# Substitutions in a nanobody against a bacterial reverse transcriptase domain-containing protein

The target is a bacterial reverse transcriptase domain-containing protein.

Target sequence: MTKASIDLQDLRRRIYVKAKAEPSWRFWGLYVHVCQMETLRATYEMAKENDGAPGIDGVTFEAIETQGVEALLEQLRGELIGRTYQPLPARRQEIPKDGGKVRVLSIPAIRDRVVEGALKLILEPVFEADFQPGSYG

Starting nanobody, numbered sequentially along the chain: QVQLQESGGGLVQAGGSLRLSCVASGRLSDTDLTVWFRQAPGKERKFVAAIWDDLTKYAESVKGRFTISRDNAKNTVHLQMNSLKPEDTAVYYCHSFSFLRGADYWGKGTQVTVSS

A model of the two together, with the target as the first chain:
Amino acid sequence: MTKASIDLQDLRRRIYVKAKAEPSWRFWGLYVHVCQMETLRATYEMAKENDGAPGIDGVTFEAIETQGVEALLEQLRGELIGRTYQPLPARRQEIPKDGGKVRVLSIPAIRDRVVEGALKLILEPVFEADFQPGSYG
Amino acid sequence: QVQLQESGGGLVQAGGSLRLSCVASGRLSDTDLTVWFRQAPGKERKFVAAIWDDLTKYAESVKGRFTISRDNAKNTVHLQMNSLKPEDTAVYYCHSFSFLRGADYWGKGTQVTVSS
């Protein structure tokens, strides 16, 4: 907690500096919320409820539950704050369809589903509400 | 490195239309937030419209007249501007914010001039 709180304060300071330099500072403020542990936990639970196939890394929800969900989320948070996060390539899966054609599914790694879900959790309400650059949060 | 280039600006009579394009040299993602801003001479840059995933938002002054859209096949975000007014005269900039890369990119701007 103490390290995570210090890292979050550093992220907020970097956003403040960016906001002073750029007119789009309000959108940078949303990034702080994407990086919060409660955001990442909520999106992990949503991803688990949907329980899709693993991505290219082969990591399953069972493996994550065994090794520790909190450890995964802290690692993701650290990567997001430190700007070292990179999504893995999605796993491509062909699904047969009528007429001998195929449909291609793109299956992200579970860790990447968590990050994408965090973005949606934070951004969708902003777009659905009376959005103005200074009114989020 | 992602670079953005705006195009489609020009001189138009009030009541006319223009379609701006913002083309990225790298691939834009559904998770990238793209925003159009505009800046009149001597004024601060102002929000016009935003698109993220399939969600859009507009400044009140342009609602019903402007439409933002994305063409992922062409790495392009468009701003369709209808019923243009002299107040819409400005340099229009596109800005792409990539949450996953922790970075943002600006275009160089395109001039829109609406004569009465």

All structures and changes in binding described here come from computation, not measurement.

## Round 1: F99->S

The starting nanobody is the first reference. Its F99, in CDR3, rests against target Y31, L119 and L123. Substituting serine is expected to hurt. The variant cannot be placed reliably on the target, but a small polar side chain probably covers this hydrophobic patch poorly.

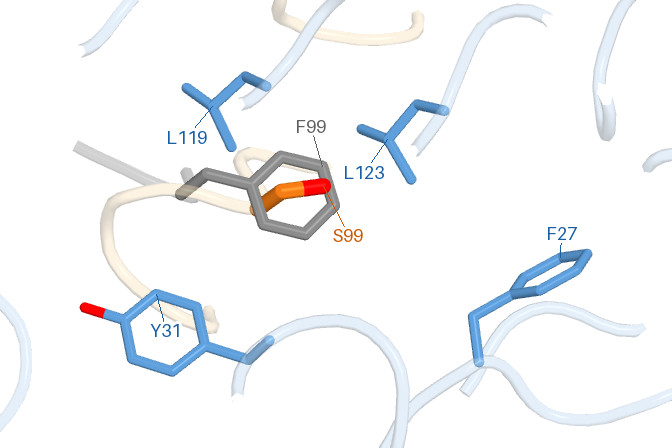
F99->S beside target F27, Y31, L119 and L123, with the old side chain gray, the new one orange and target residues blue. In every panel, a dashed line is a polar contact in that particular model; the description keeps to bonds found in a majority of the models.

## Round 2: W52->V

Valine replaces W52, a CDR2 residue lying across target L119, K120, L123 and F127. The change is computed to be unfavorable. No dependable binding geometry emerges. Valine is also hydrophobic, so the likely loss is the ring's broad reach along the target helix.

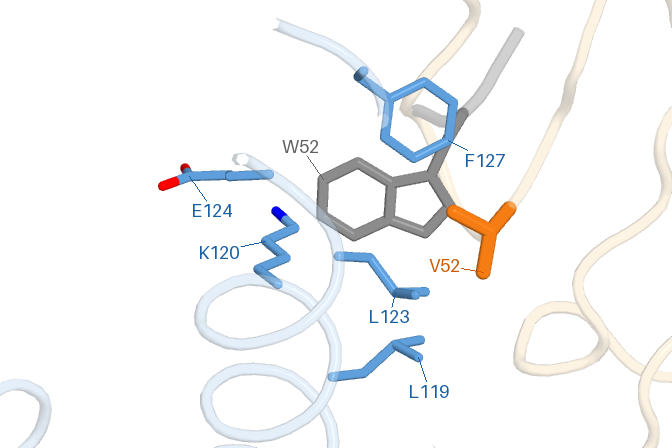
W52->V with target L119, K120, L123, E124 and F127.

## Round 3: K57->Q and H95->N

K57 in CDR2, which touches target F127 and D130, becomes glutamine, while H95 in CDR3, which has no stable contact, becomes asparagine. This variant is expected to be a weaker binder. Its placement is uncertain, and this round alone cannot separate the substitutions.

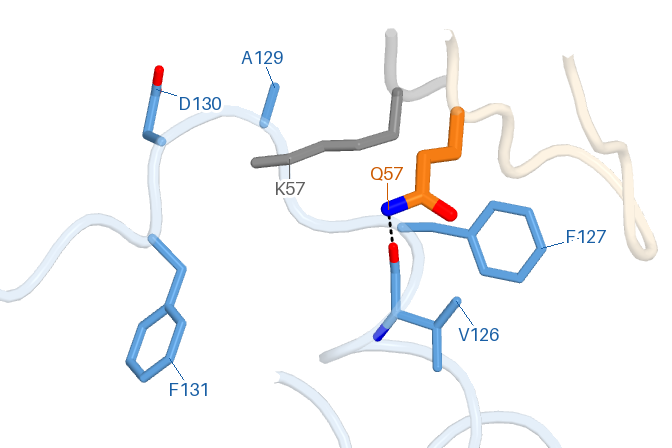
K57->Q near target F127, D130 and F131.

## Round 4: K57->Q

Here only K57, the neighbor of target F127 and D130, changes to glutamine. On its own, the substitution is expected to hurt. The complex is again uncertain, but losing a positive charge beside the target's acidic D130 is a plausible cause.

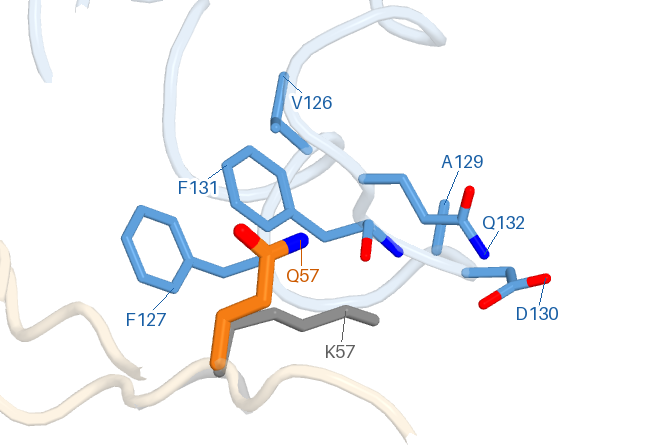
K57->Q overlaid on the reference pose, near target F127, D130 and F131.

## Round 5: S29->Y and T56->Y

Tyrosines replace S29 in CDR1, which has no lasting contact, and T56 in CDR2, which only grazes target F127. The pair is computed to be highly favorable, and the variant becomes the reference.

Y29 lies against target P87. Y56 meets target P133, G134 and S135, and its backbone hydrogen-bonds to that of target Q132. The nanobody shifts, bringing its L33 and A50 onto target F131. Aromatic rings often sit well against proline, which may help at both sites, but neither substitution can be credited alone.

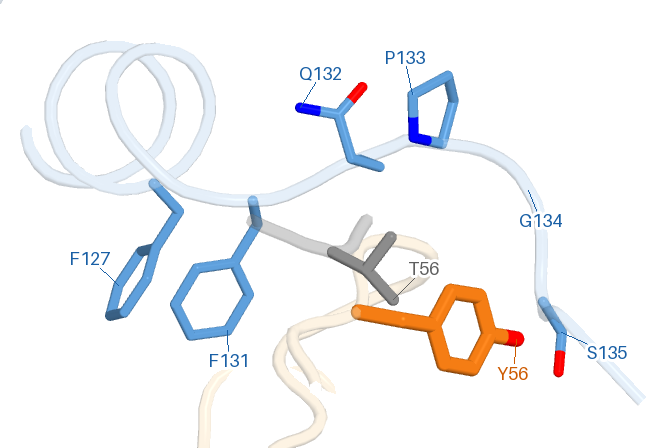
T56->Y with target Q132, P133, G134 and S135.

## Round 6: L55->R

In the new reference, L55 of CDR2 contacts target F127, E128, F131 and P133. Arginine here is expected to give a weaker binder. It forms a salt bridge with target E124 and still touches F127, but leaves leucine's other partners as the nanobody moves. The ion pair apparently does not repay the lost packing.

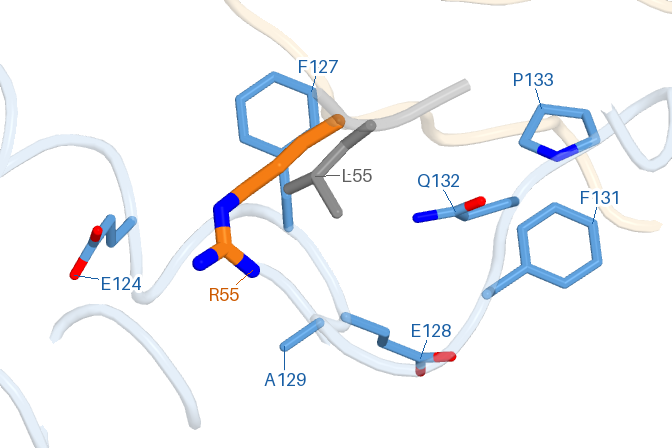
L55->R among target E124, F127, E128, F131 and P133.

## Round 7: Y56->T and S98->A

Y56, which lies along the target loop from Q132 to S135, reverts to threonine, and S98 in CDR3, with no regular partner, becomes alanine. Together they are expected to hurt. T56 only brushes target F127, as A98 does target W28. The lost loop contacts suggest that Y56 matters in this pose, although S98->A may share the cost.

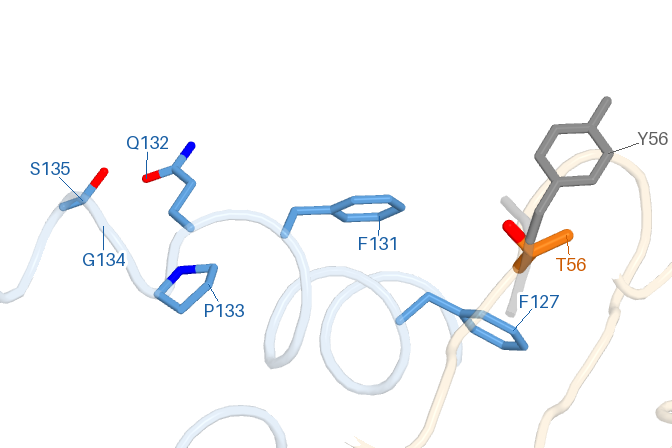
Y56->T beside target F127 and the loop from F131 to S135.

## Round 8: T31->M

Methionine takes the place of T31, a CDR1 residue touching target L119 and K120. The result is computed to be unfavorable. M31 keeps only the L119 contact, and binder L100 leaves target V115 as the pose adjusts. The longer side chain may fit poorly against the helix.

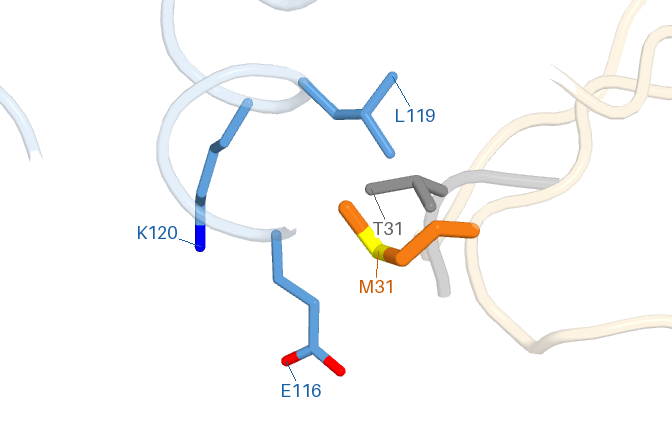
T31->M with target E116, L119 and K120.

## Round 9: S98->A and D104->E

S98 and D104, both in CDR3 and neither in sustained contact in the reference, become alanine and glutamate. A weaker binder is expected. E104 gains a salt bridge to target R26 and touches W28, while A98 stays unengaged. The nanobody moves, and its T31 and L55 lose target K120 and E128, respectively. These mixed changes offer no clear explanation.

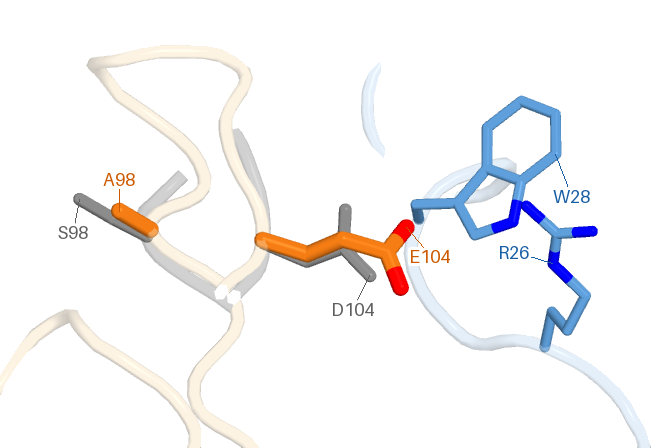
D104->E and S98->A near target R26 and W28, with the old binder overlaid on the new pose.

## Round 10: D53->V

D53 in CDR2 forms a salt bridge with target K120 and also sits near the like charge of target E124. Changing it to valine is expected to help, and this variant becomes the reference.

V53 packs against target E116 and K120, and in the shifted pose binder R27 hydrogen-bonds to the backbone of target P87 and L88. Because glutamates flank K120 on the target helix, a neutral side chain may suit this spot by avoiding repulsion, even at the price of a salt bridge.

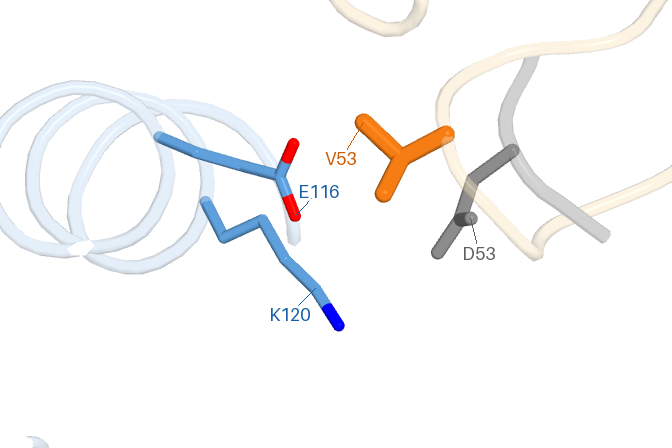
D53->V with target E116 and K120.

## Round 11: K57->G

K57 now lies against target F127, hydrogen-bonds to its backbone and pairs with target D130. Glycine at this position is computed to be unfavorable. It makes only a glancing contact with target F131, and binder L33, V35 and F37 lose contacts with the adjoining target loop. Taken with glutamine in round 4, this suggests that lysine's combination of reach and charge is useful.

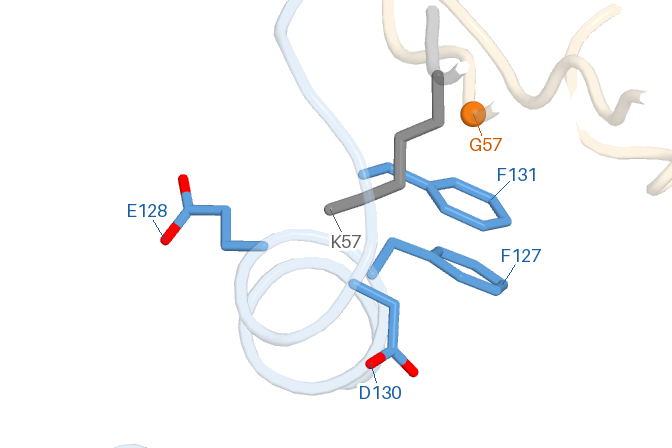
K57->G near target F127, E128, D130 and F131.

## Round 12: Y29->H

Histidine replaces Y29, the CDR1 ring resting on target P87. The substitution is expected to hurt. H29 finds no stable partner, and binder R27 also stops packing against P87. The smaller, more polar ring probably covers the proline less well.

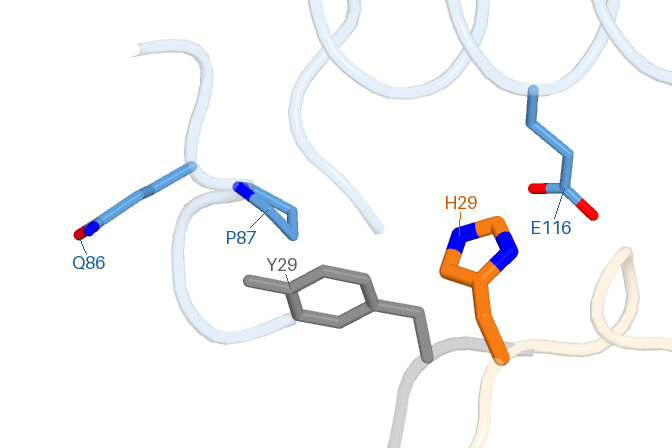
Y29->H with target Q86, P87 and E116.

## Round 13: F99->A

F99 now contacts target F27, W28, Y31, L119 and L123, with a backbone hydrogen bond to target R83. The alanine variant is expected to be a weaker binder. Of these interactions, only the hydrogen bond survives. As with serine, the likely cause is a hydrophobic patch left unfilled.

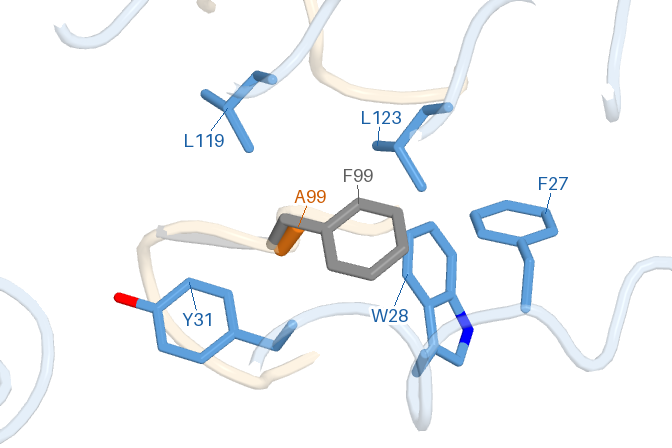
F99->A among target F27, W28, Y31, L119 and L123.

## Round 14: L55->R and A103->G

L55, now against target E124 and F127, becomes arginine, and A103 in CDR3, which skims target W28, becomes glycine. The combination is computed to be strongly unfavorable.

R55 contacts target F127 and F131 and forms a salt bridge with E128, while G103 has no steady partner. The nanobody shifts, and its R27 loses hold of target P87. Arginine may be displacing the binder, as in round 6, though glycine's flexibility could add to the penalty.

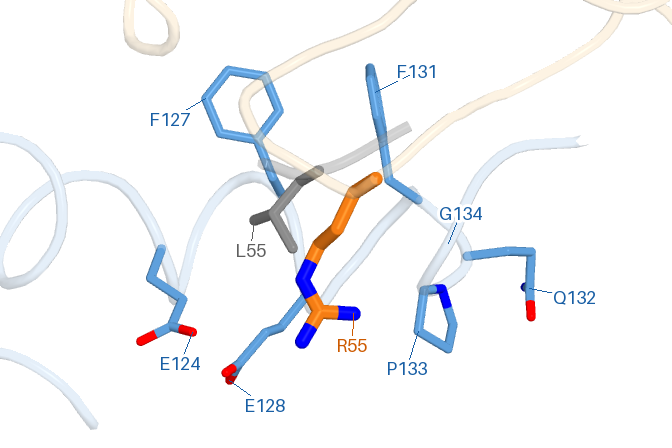
L55->R with target E124, F127, E128 and F131.

## Round 15: R27->G

R27 in CDR1 rests on target P87 and hydrogen-bonds to the backbone of P87 and L88. Replacing it with glycine is expected to hurt. Those contacts disappear, as do more distant ones made by binder L33 and V35. The arginine therefore seems to steady the wider interface.

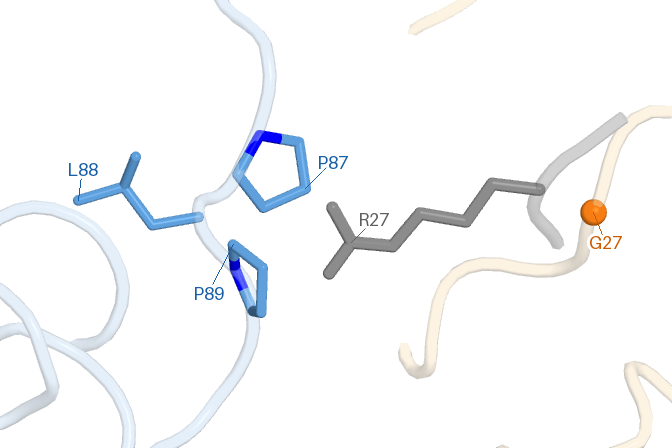
R27->G beside target P87, L88 and P89.

## Round 16: Y29->H and L55->H

Histidines replace Y29, on target P87, and L55, on target E124 and F127. This pair is computed to be unfavorable. H29 scarcely reaches P87, and H55 settles against target F127, E128, F131 and P133, while binder R27 loses its P87 contacts. Round 12 suggests that Y29->H contributes, leaving the separate effect of L55->H unknown.

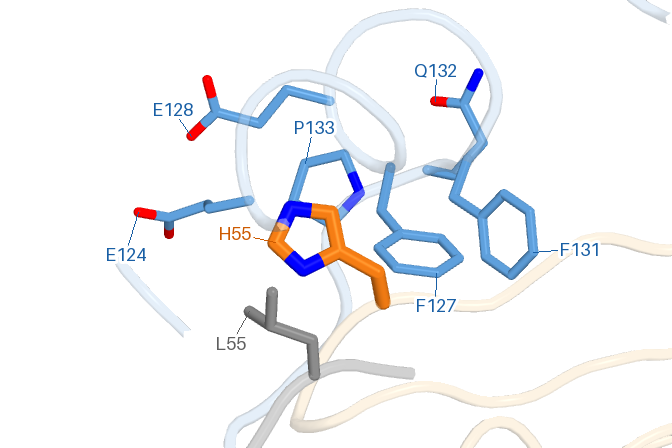
L55->H among target E124, F127, E128, F131 and P133.

## The design with S29->Y, D53->V and T56->Y

The best design is the reference established in round 10. It is expected to be a much stronger binder than the starting nanobody, and its interface is modelled with moderate confidence.

Final sequence: QVQLQESGGGLVQAGGSLRLSCVASGRLYDTDLTVWFRQAPGKERKFVAAIWVDLYKYAESVKGRFTISRDNAKNTVHLQMNSLKPEDTAVYYCHSFSFLRGADYWGKGTQVTVSS

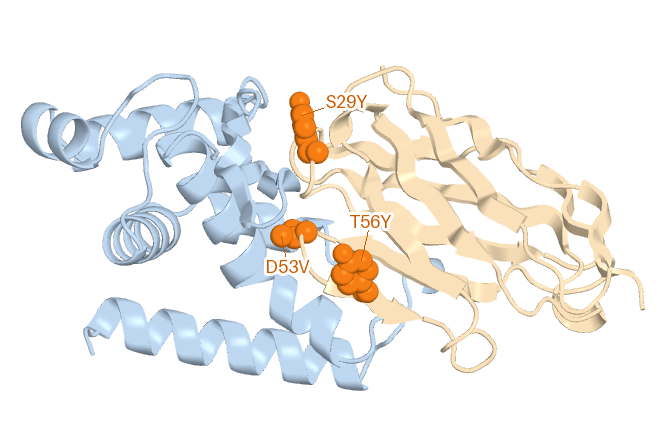
The final complex, with the target pale blue, the binder pale orange and the side chains from S29->Y, D53->V and T56->Y as orange spheres.

## What the target wants from a binder

The predictions favor large aromatic side chains at binder positions 52 and 99. W52 covers the target helix from L119 to F127, and F99 spans from that helix to target F27, W28 and Y31.

Around this core, they favor binder R27 and Y29 at target P87, a long, positive K57 beside target D130, and compact, neutral T31 and V53 near target E116. Leucine is preferred to arginine at binder position 55. Tyrosine at 56 is worth keeping, with less certainty: it is never changed alone, and its loop contacts are absent from the final model.

The predictions disfavor shrinking the core aromatics, trimming R27 or K57, and placing histidine at binder position 29, methionine at 31 or aspartate at 53. They also caution against judging a substitution by a new salt bridge, since the accompanying shift can cost contacts elsewhere.